# Side-chain substitutions in a minibinder against a cupin domain

The target was a cupin domain-containing protein from Pseudomonadota.

Target sequence: MILTADSTVAHATARRKTHNGWHTTFIGKNRNTLKEGEAAPPDHGLYPMAFLVEKEAGAVVHPHFHQADQYQVVVRGSGRLGVHDIASVAVHYTDAYSAYGPIVAAEEGVAWFTLRNAWDPGARYMPEHRRQLREARAKFQHREATCGPLPPLSERELAALTSSSGGAVIAETPDGLGTWRYTVPANGSVTGPEPSTGGGQFWLVSAGSAAVTGGALLPPQSVVFLASEDAAATMLAGPGGADLICMQFPKRVRGQ

Starting binder sequence: GRLRFEDFPYSPESEELYRELFYGNDPGDKMFFSYLLGQADNIEELEAAFEQAVRERREDEDGDYTDEDAARFRRAFDRLLAYLRRQ

A model of the two together, with the target as the first chain:
């Protein structure tokens, strides 16, 4: 299944104020966007979710883990994620049950997408959940991968493109974890990696605009999701070109 | 200056408590308590930093923080205080 979320629509219809910034729903729900009385999705199988977190200067998200594999993609501002300096666009991946953080927003604040391919019931903070983490480590891989910052091309840089280019910025693993960046000239196209090698993939329009498989043109900070069963994405750049990031999840064995 | 683990001398009597609080298979436990210590110059400020950390957990937009979680955190923090007071 192919899902798209136009950033202008998401911003206009699904952005809400939080105690230290903003939260904008793009695809699916998280624990705190379920309606009262709404049943949580199953904790197994495919559940694509994407939301944008905006944090004000000095905000802290304390060390924690999630029960789902996760990408976090910084799209504005800067800060720290554990030992890593982060800035736009930085990509961070963790396997489920891998503690990370803290995330500390710099003076200009920081914003990132959280992307998952399975339901997560919410952050599990350390040290509160150290027993759960310890018990899970014998059952799951504990990979972390990062790349960036990959500064989005300016309008001028996009206009100067004469050919499509791209490649891995996180090398693809045997189970399909990987991240690729593509730059595509006006009205050009690129075909991404085969979704069947992984557990689903998100695309981010980092700059310019692009459409997937005959869909509508998507502005910057829009996202697309493809499941393992979908054909490889053909991304058509709009009249201003496109800077695109594709983030693929690893395959999980049955029963995850 | 800010509190740090290095400011509290190792004691064999405290080793089991130290391992219970900070030793794990993942460095995240030590990262959090090192962060919390770094927010305080003394025990009173450390207690204030703990209360703030509880509030921040409760207010997390991607969290599912319960009263039982807060109780677990309080117990871990009390054990940290017990360790620090034995130094």

All structures and effects of sequence changes described here were inferred by computation rather than measured.

## Helices 4 and 2 at the target's P127

Step 1 was F73Q, in the binder's helix 4, where the phenylalanine rested against target P127 and E128. The substitution was predicted to make the binder bind much worse. Glutamine touched and hydrogen-bonded to E128 but lost P127, suggesting that the polar bond was a poor exchange for nonpolar contact with the proline. The starting design remained the parent.

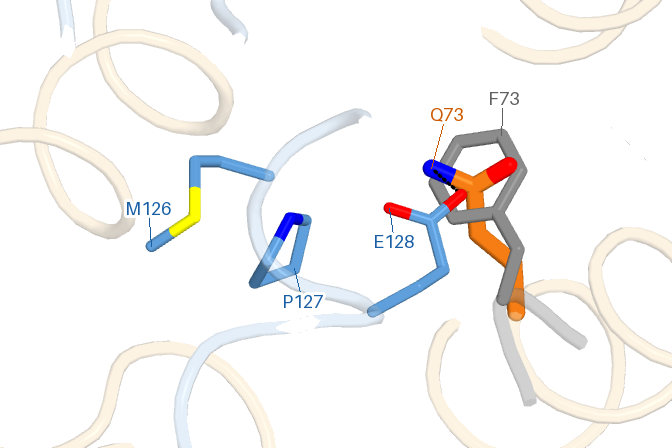
F73Q near target M126, P127 and E128, with the old side chain gray, the new one orange and target residues blue. Here and below, any dashes link polar atoms that lie close in one sampled model; the text follows the consensus of the predictions, so the two can differ.

Step 2 tried F73V at the same contact with target P127 and E128. With valine introduced, predicted affinity rose. Both contacts survived, and binder A53 gained one with target H62. The site apparently suited a nonpolar group without needing a bulky ring. F73V became the parent.

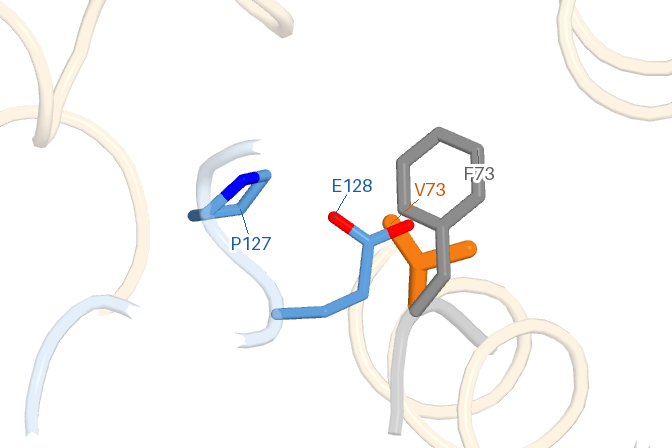
F73V beside target P127 and E128.

Step 3 was F32W, in helix 2, where the phenylalanine lay against target P127. Binding was expected to fall sharply, and the substitution was dropped. Tryptophan reached target P63 as well as P127, but binder F33 lost P127 and binder A53 lost H62. The larger ring may have crowded its neighbors away from the target.

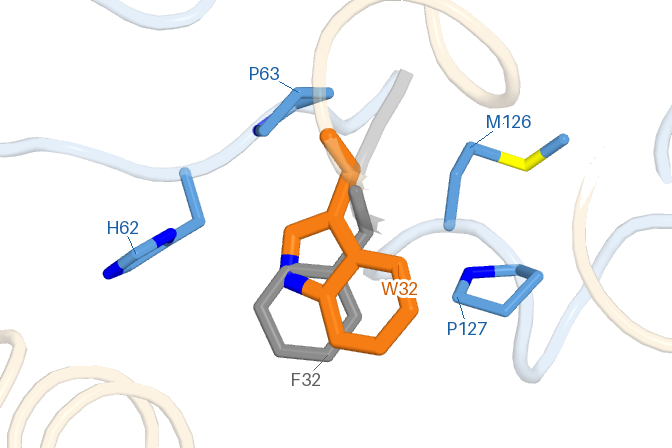
F32W among target H62, P63, M126 and P127.

## The end of helix 3 and the following loop

Step 4 was E61N. This loop glutamate formed a salt bridge with target R16, touched T18 and made backbone hydrogen bonds to N30 and N32. Modelled binding held about steady, and the parent was retained. Asparagine kept the backbone bonds and T18, and hydrogen-bonded to target R16 and H23. Neutral polar contacts seemed able to replace the salt bridge.

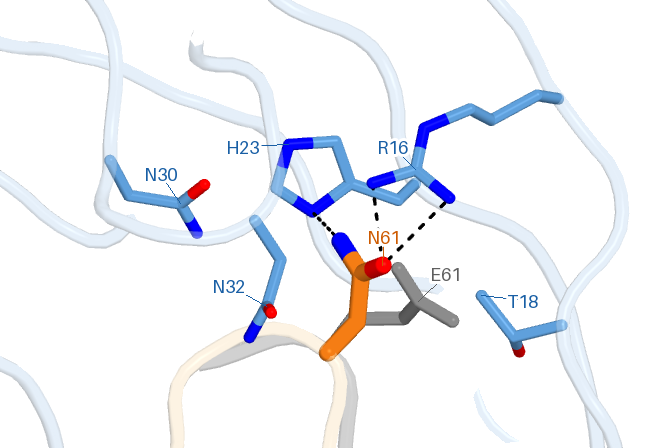
E61N with target R16, T18, H23, N30 and N32.

Step 5 was E59S, at the end of helix 3, where the glutamate leaned on target H19. Bearing serine, the binder was predicted to bind with roughly unchanged strength. Serine still touched H19 and bonded to it through the backbone, so the long acidic side chain was probably dispensable. The parent kept E59.

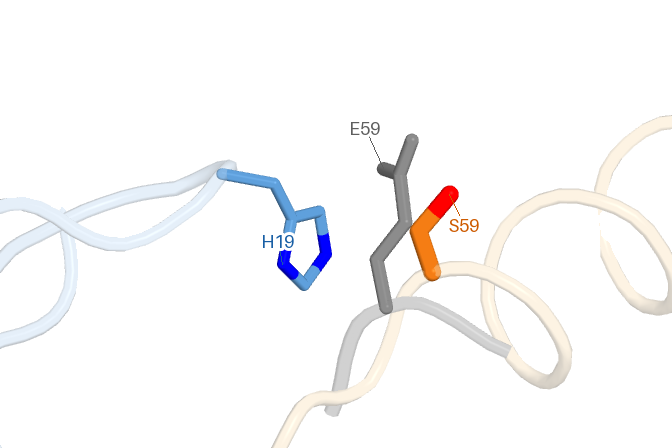
E59S next to target H19.

Step 6 was D67G, at a loop aspartate with no lasting target contact. The substitution made the binder bind better in the prediction. Glycine made no lasting contact either, although binder R19 and E20 gained interactions with target R130, and binder M31 with target A99. The local contacts did not explain the gain; glycine may have eased the turn into helix 4. D67G was carried forward with F73V.

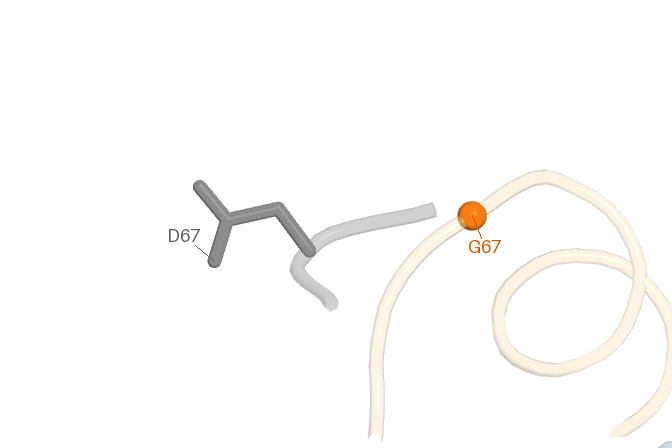
D67G, with the old binder overlaid on the new pose and no target residue near enough to draw.

## Around the target's H62

Step 7 was A53I, in helix 3, where the alanine sat against target H62. With isoleucine introduced, computed affinity fell steeply. H62 remained the only partner, while binder E20 lost its salt bridge to target R130 and other distant contacts rearranged. The branched side chain was plausibly too large for the gap, and alanine stayed.

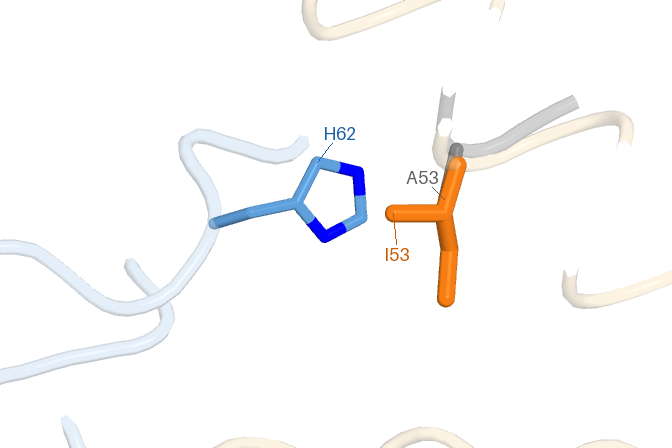
A53I against target H62.

Step 8 was Y35E, in helix 2, where the tyrosine covered target V60, H62 and P102. Binding was expected to fall a long way. The variant could not be placed reliably on the target, so its contacts were unknown. Replacing an aromatic ring with a charge probably suited this largely nonpolar patch poorly. The parent was unchanged.

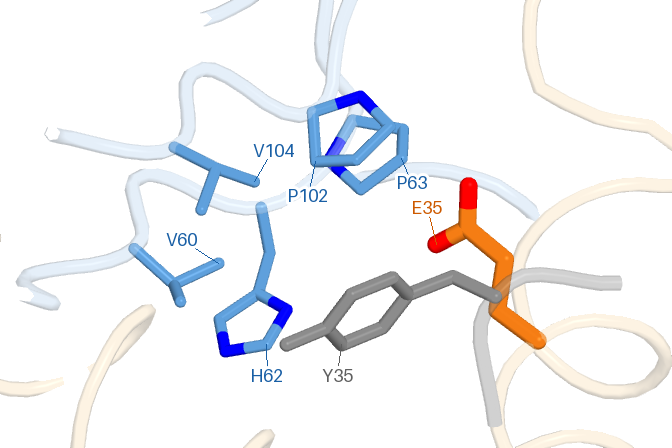
Y35E overlaid on the parent's pose, with target V60, H62, P63, P102 and V104.

## The loop facing the target's R31 and A123

Step 9 was G63A, at a glycine whose backbone hydrogen-bonded to target R31. Predicted binding improved over the parent. Alanine kept that bond and added contacts with target A123 and Y125, although binder D62 lost its salt bridge to target R116. The methyl group likely filled a small space and may also have stiffened the loop. The parent became G63A/D67G/F73V.

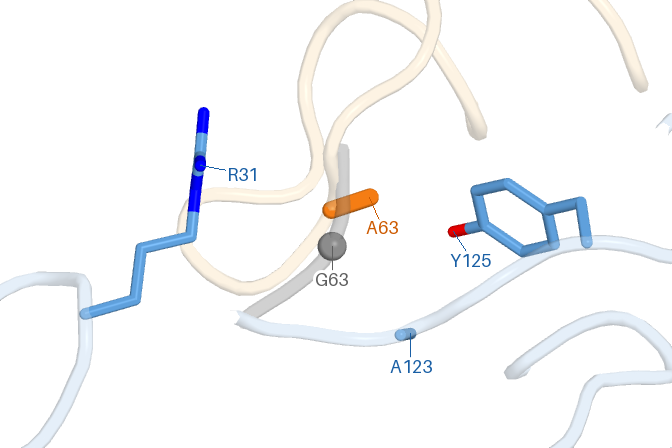
G63A with target R31, A123 and Y125.

Step 10 was D64Q, at a loop aspartate that only grazed target R31 and A123. Bearing glutamine, the binder was predicted to bind far less strongly, and the substitution was set aside. Glutamine touched target R31, P121, G122 and R124 and hydrogen-bonded to Q67, G122, A123 and R124. However, binder Y65 lost its hold on target Y125 and E128. The new contacts may have drawn the loop away from more valuable ones.

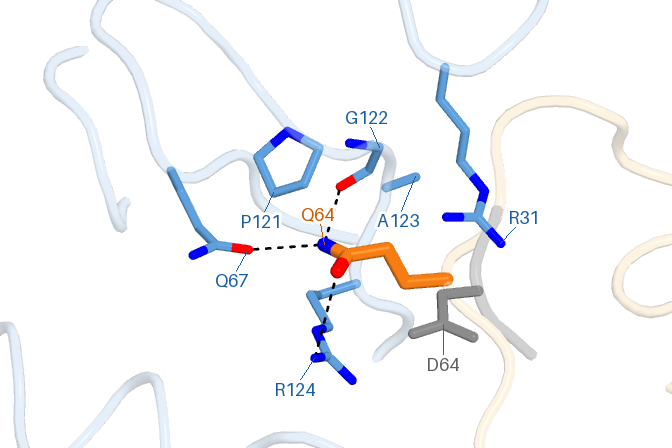
D64Q among target R31, Q67, P121, G122, A123 and R124.

## The target's Y125–R131 stretch and H62

Step 11 was V73K, replacing the helix 4 valine that contacted target P127 and E128. The substitution was predicted to make binding much worse, and valine stayed. No dependable bound arrangement emerged. Lysine might in principle have paired with E128, but this result, like that for glutamine, pointed to a preference for nonpolar side chains here.

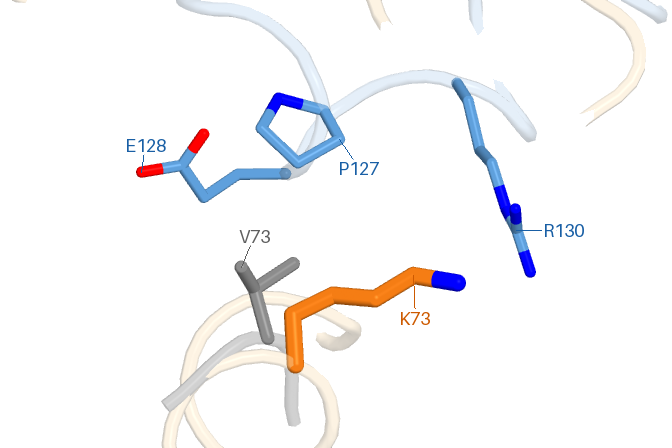
V73K near target P127, E128 and R130.

Step 12 was Y65E. The loop tyrosine lay against target Y125 and E128 and hydrogen-bonded to the latter. With glutamate introduced, modelled affinity fell. Those contacts vanished, leaving a backbone hydrogen bond to target H129. Losing the ring and bringing a negative charge toward E128 could both have contributed. Y65 was kept.

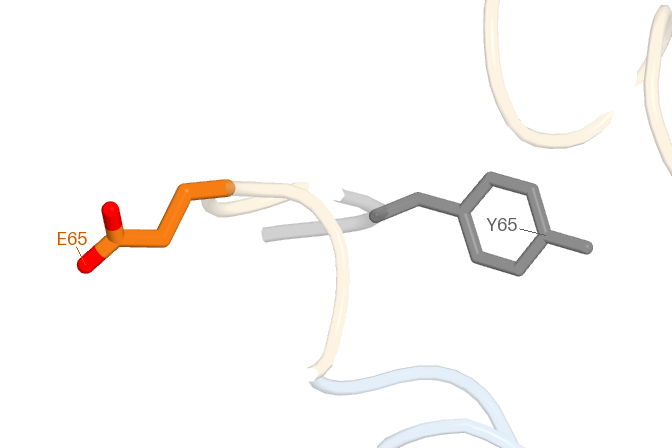
Y65E, with the old binder superposed on the new pose and no target residue within drawing distance.

Step 13 was E56A, in helix 3, where the glutamate hydrogen-bonded to target H62. Binding was expected to drop markedly, and the parent was retained. Alanine hardly reached H62, and binder R57 lost that histidine too, while binder E59 and E61 lost interactions with target H19 and T18, respectively. The hydrogen bond probably helped to seat this end of the helix.

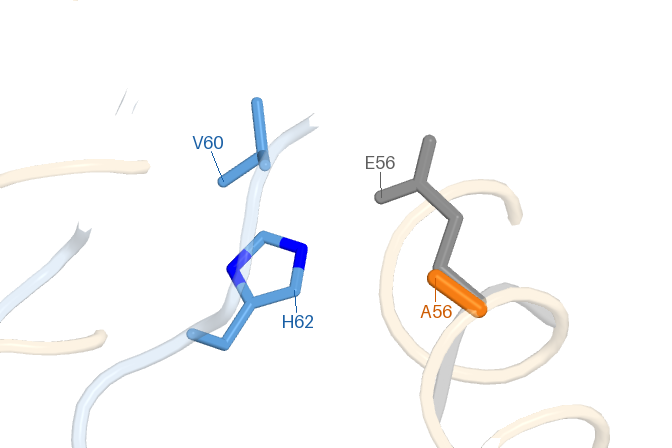
E56A beside target V60 and H62.

Step 14 was R72V, in helix 4. The arginine hydrogen-bonded to the backbone of target E128 and lay against R131 despite their like charges. Predicted binding deteriorated relative to the parent, so arginine stayed. Valine only brushed E128, and binder D69 lost some contact with target H129. The arginine's reach and hydrogen bond seemingly outweighed any repulsion.

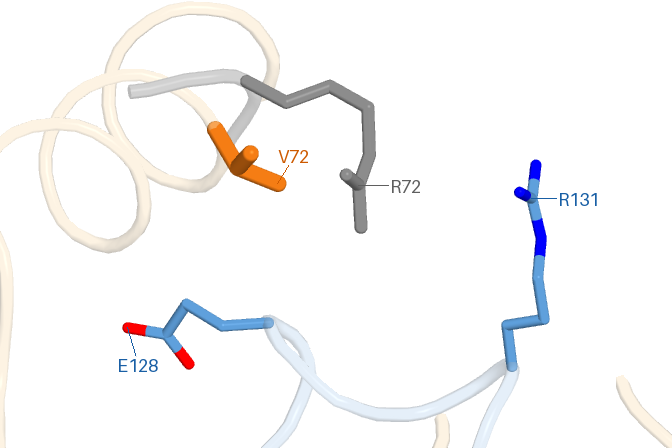
R72V with target E128 and R131.

## The resulting interface

The best design was G63A/D67G/F73V. It was predicted to bind far better than the starting design, with a confidently modelled interface.

Final binder sequence: GRLRFEDFPYSPESEELYRELFYGNDPGDKMFFSYLLGQADNIEELEAAFEQAVRERREDEDADYTGEDAARVRRAFDRLLAYLRRQ

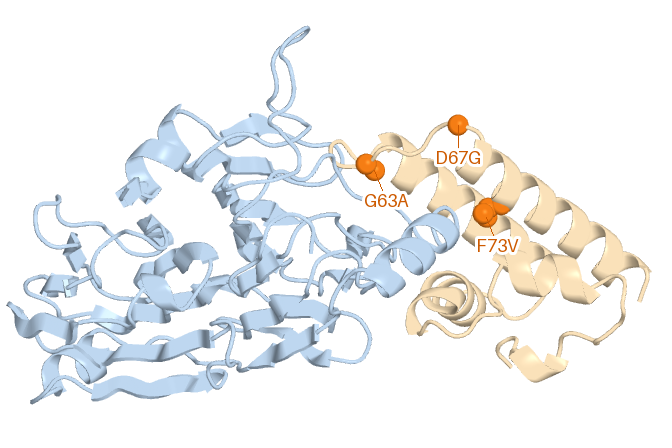
The whole final complex, with the target pale blue, the binder pale orange and the side chains that differ from the start as orange spheres.

The predictions favored a close fit around two target regions. Near target V60, H62, P63 and P102, they favored aromatic binder residues Y35 and F32, a small side chain at 53 and the hydrogen-bonding E56. Along target A123–R131, they favored a methyl group at binder position 63, tyrosine at 65, a long hydrogen-bond donor at 72 and a compact nonpolar residue at 73. Binder R57, which spanned both regions, and the salt bridges from binder E20, D26 and D29 to target arginines were never tested by substitution.

Glycine was preferred to aspartate at binder position 67, and positions 59 and 61 tolerated the smaller neutral polar residues tried. The predictions disfavored extra bulk at 32 and 53, glutamine at 64, acids in place of the tyrosines at 35 and 65, short nonpolar residues at 56 and 72, and polar or charged side chains at 73.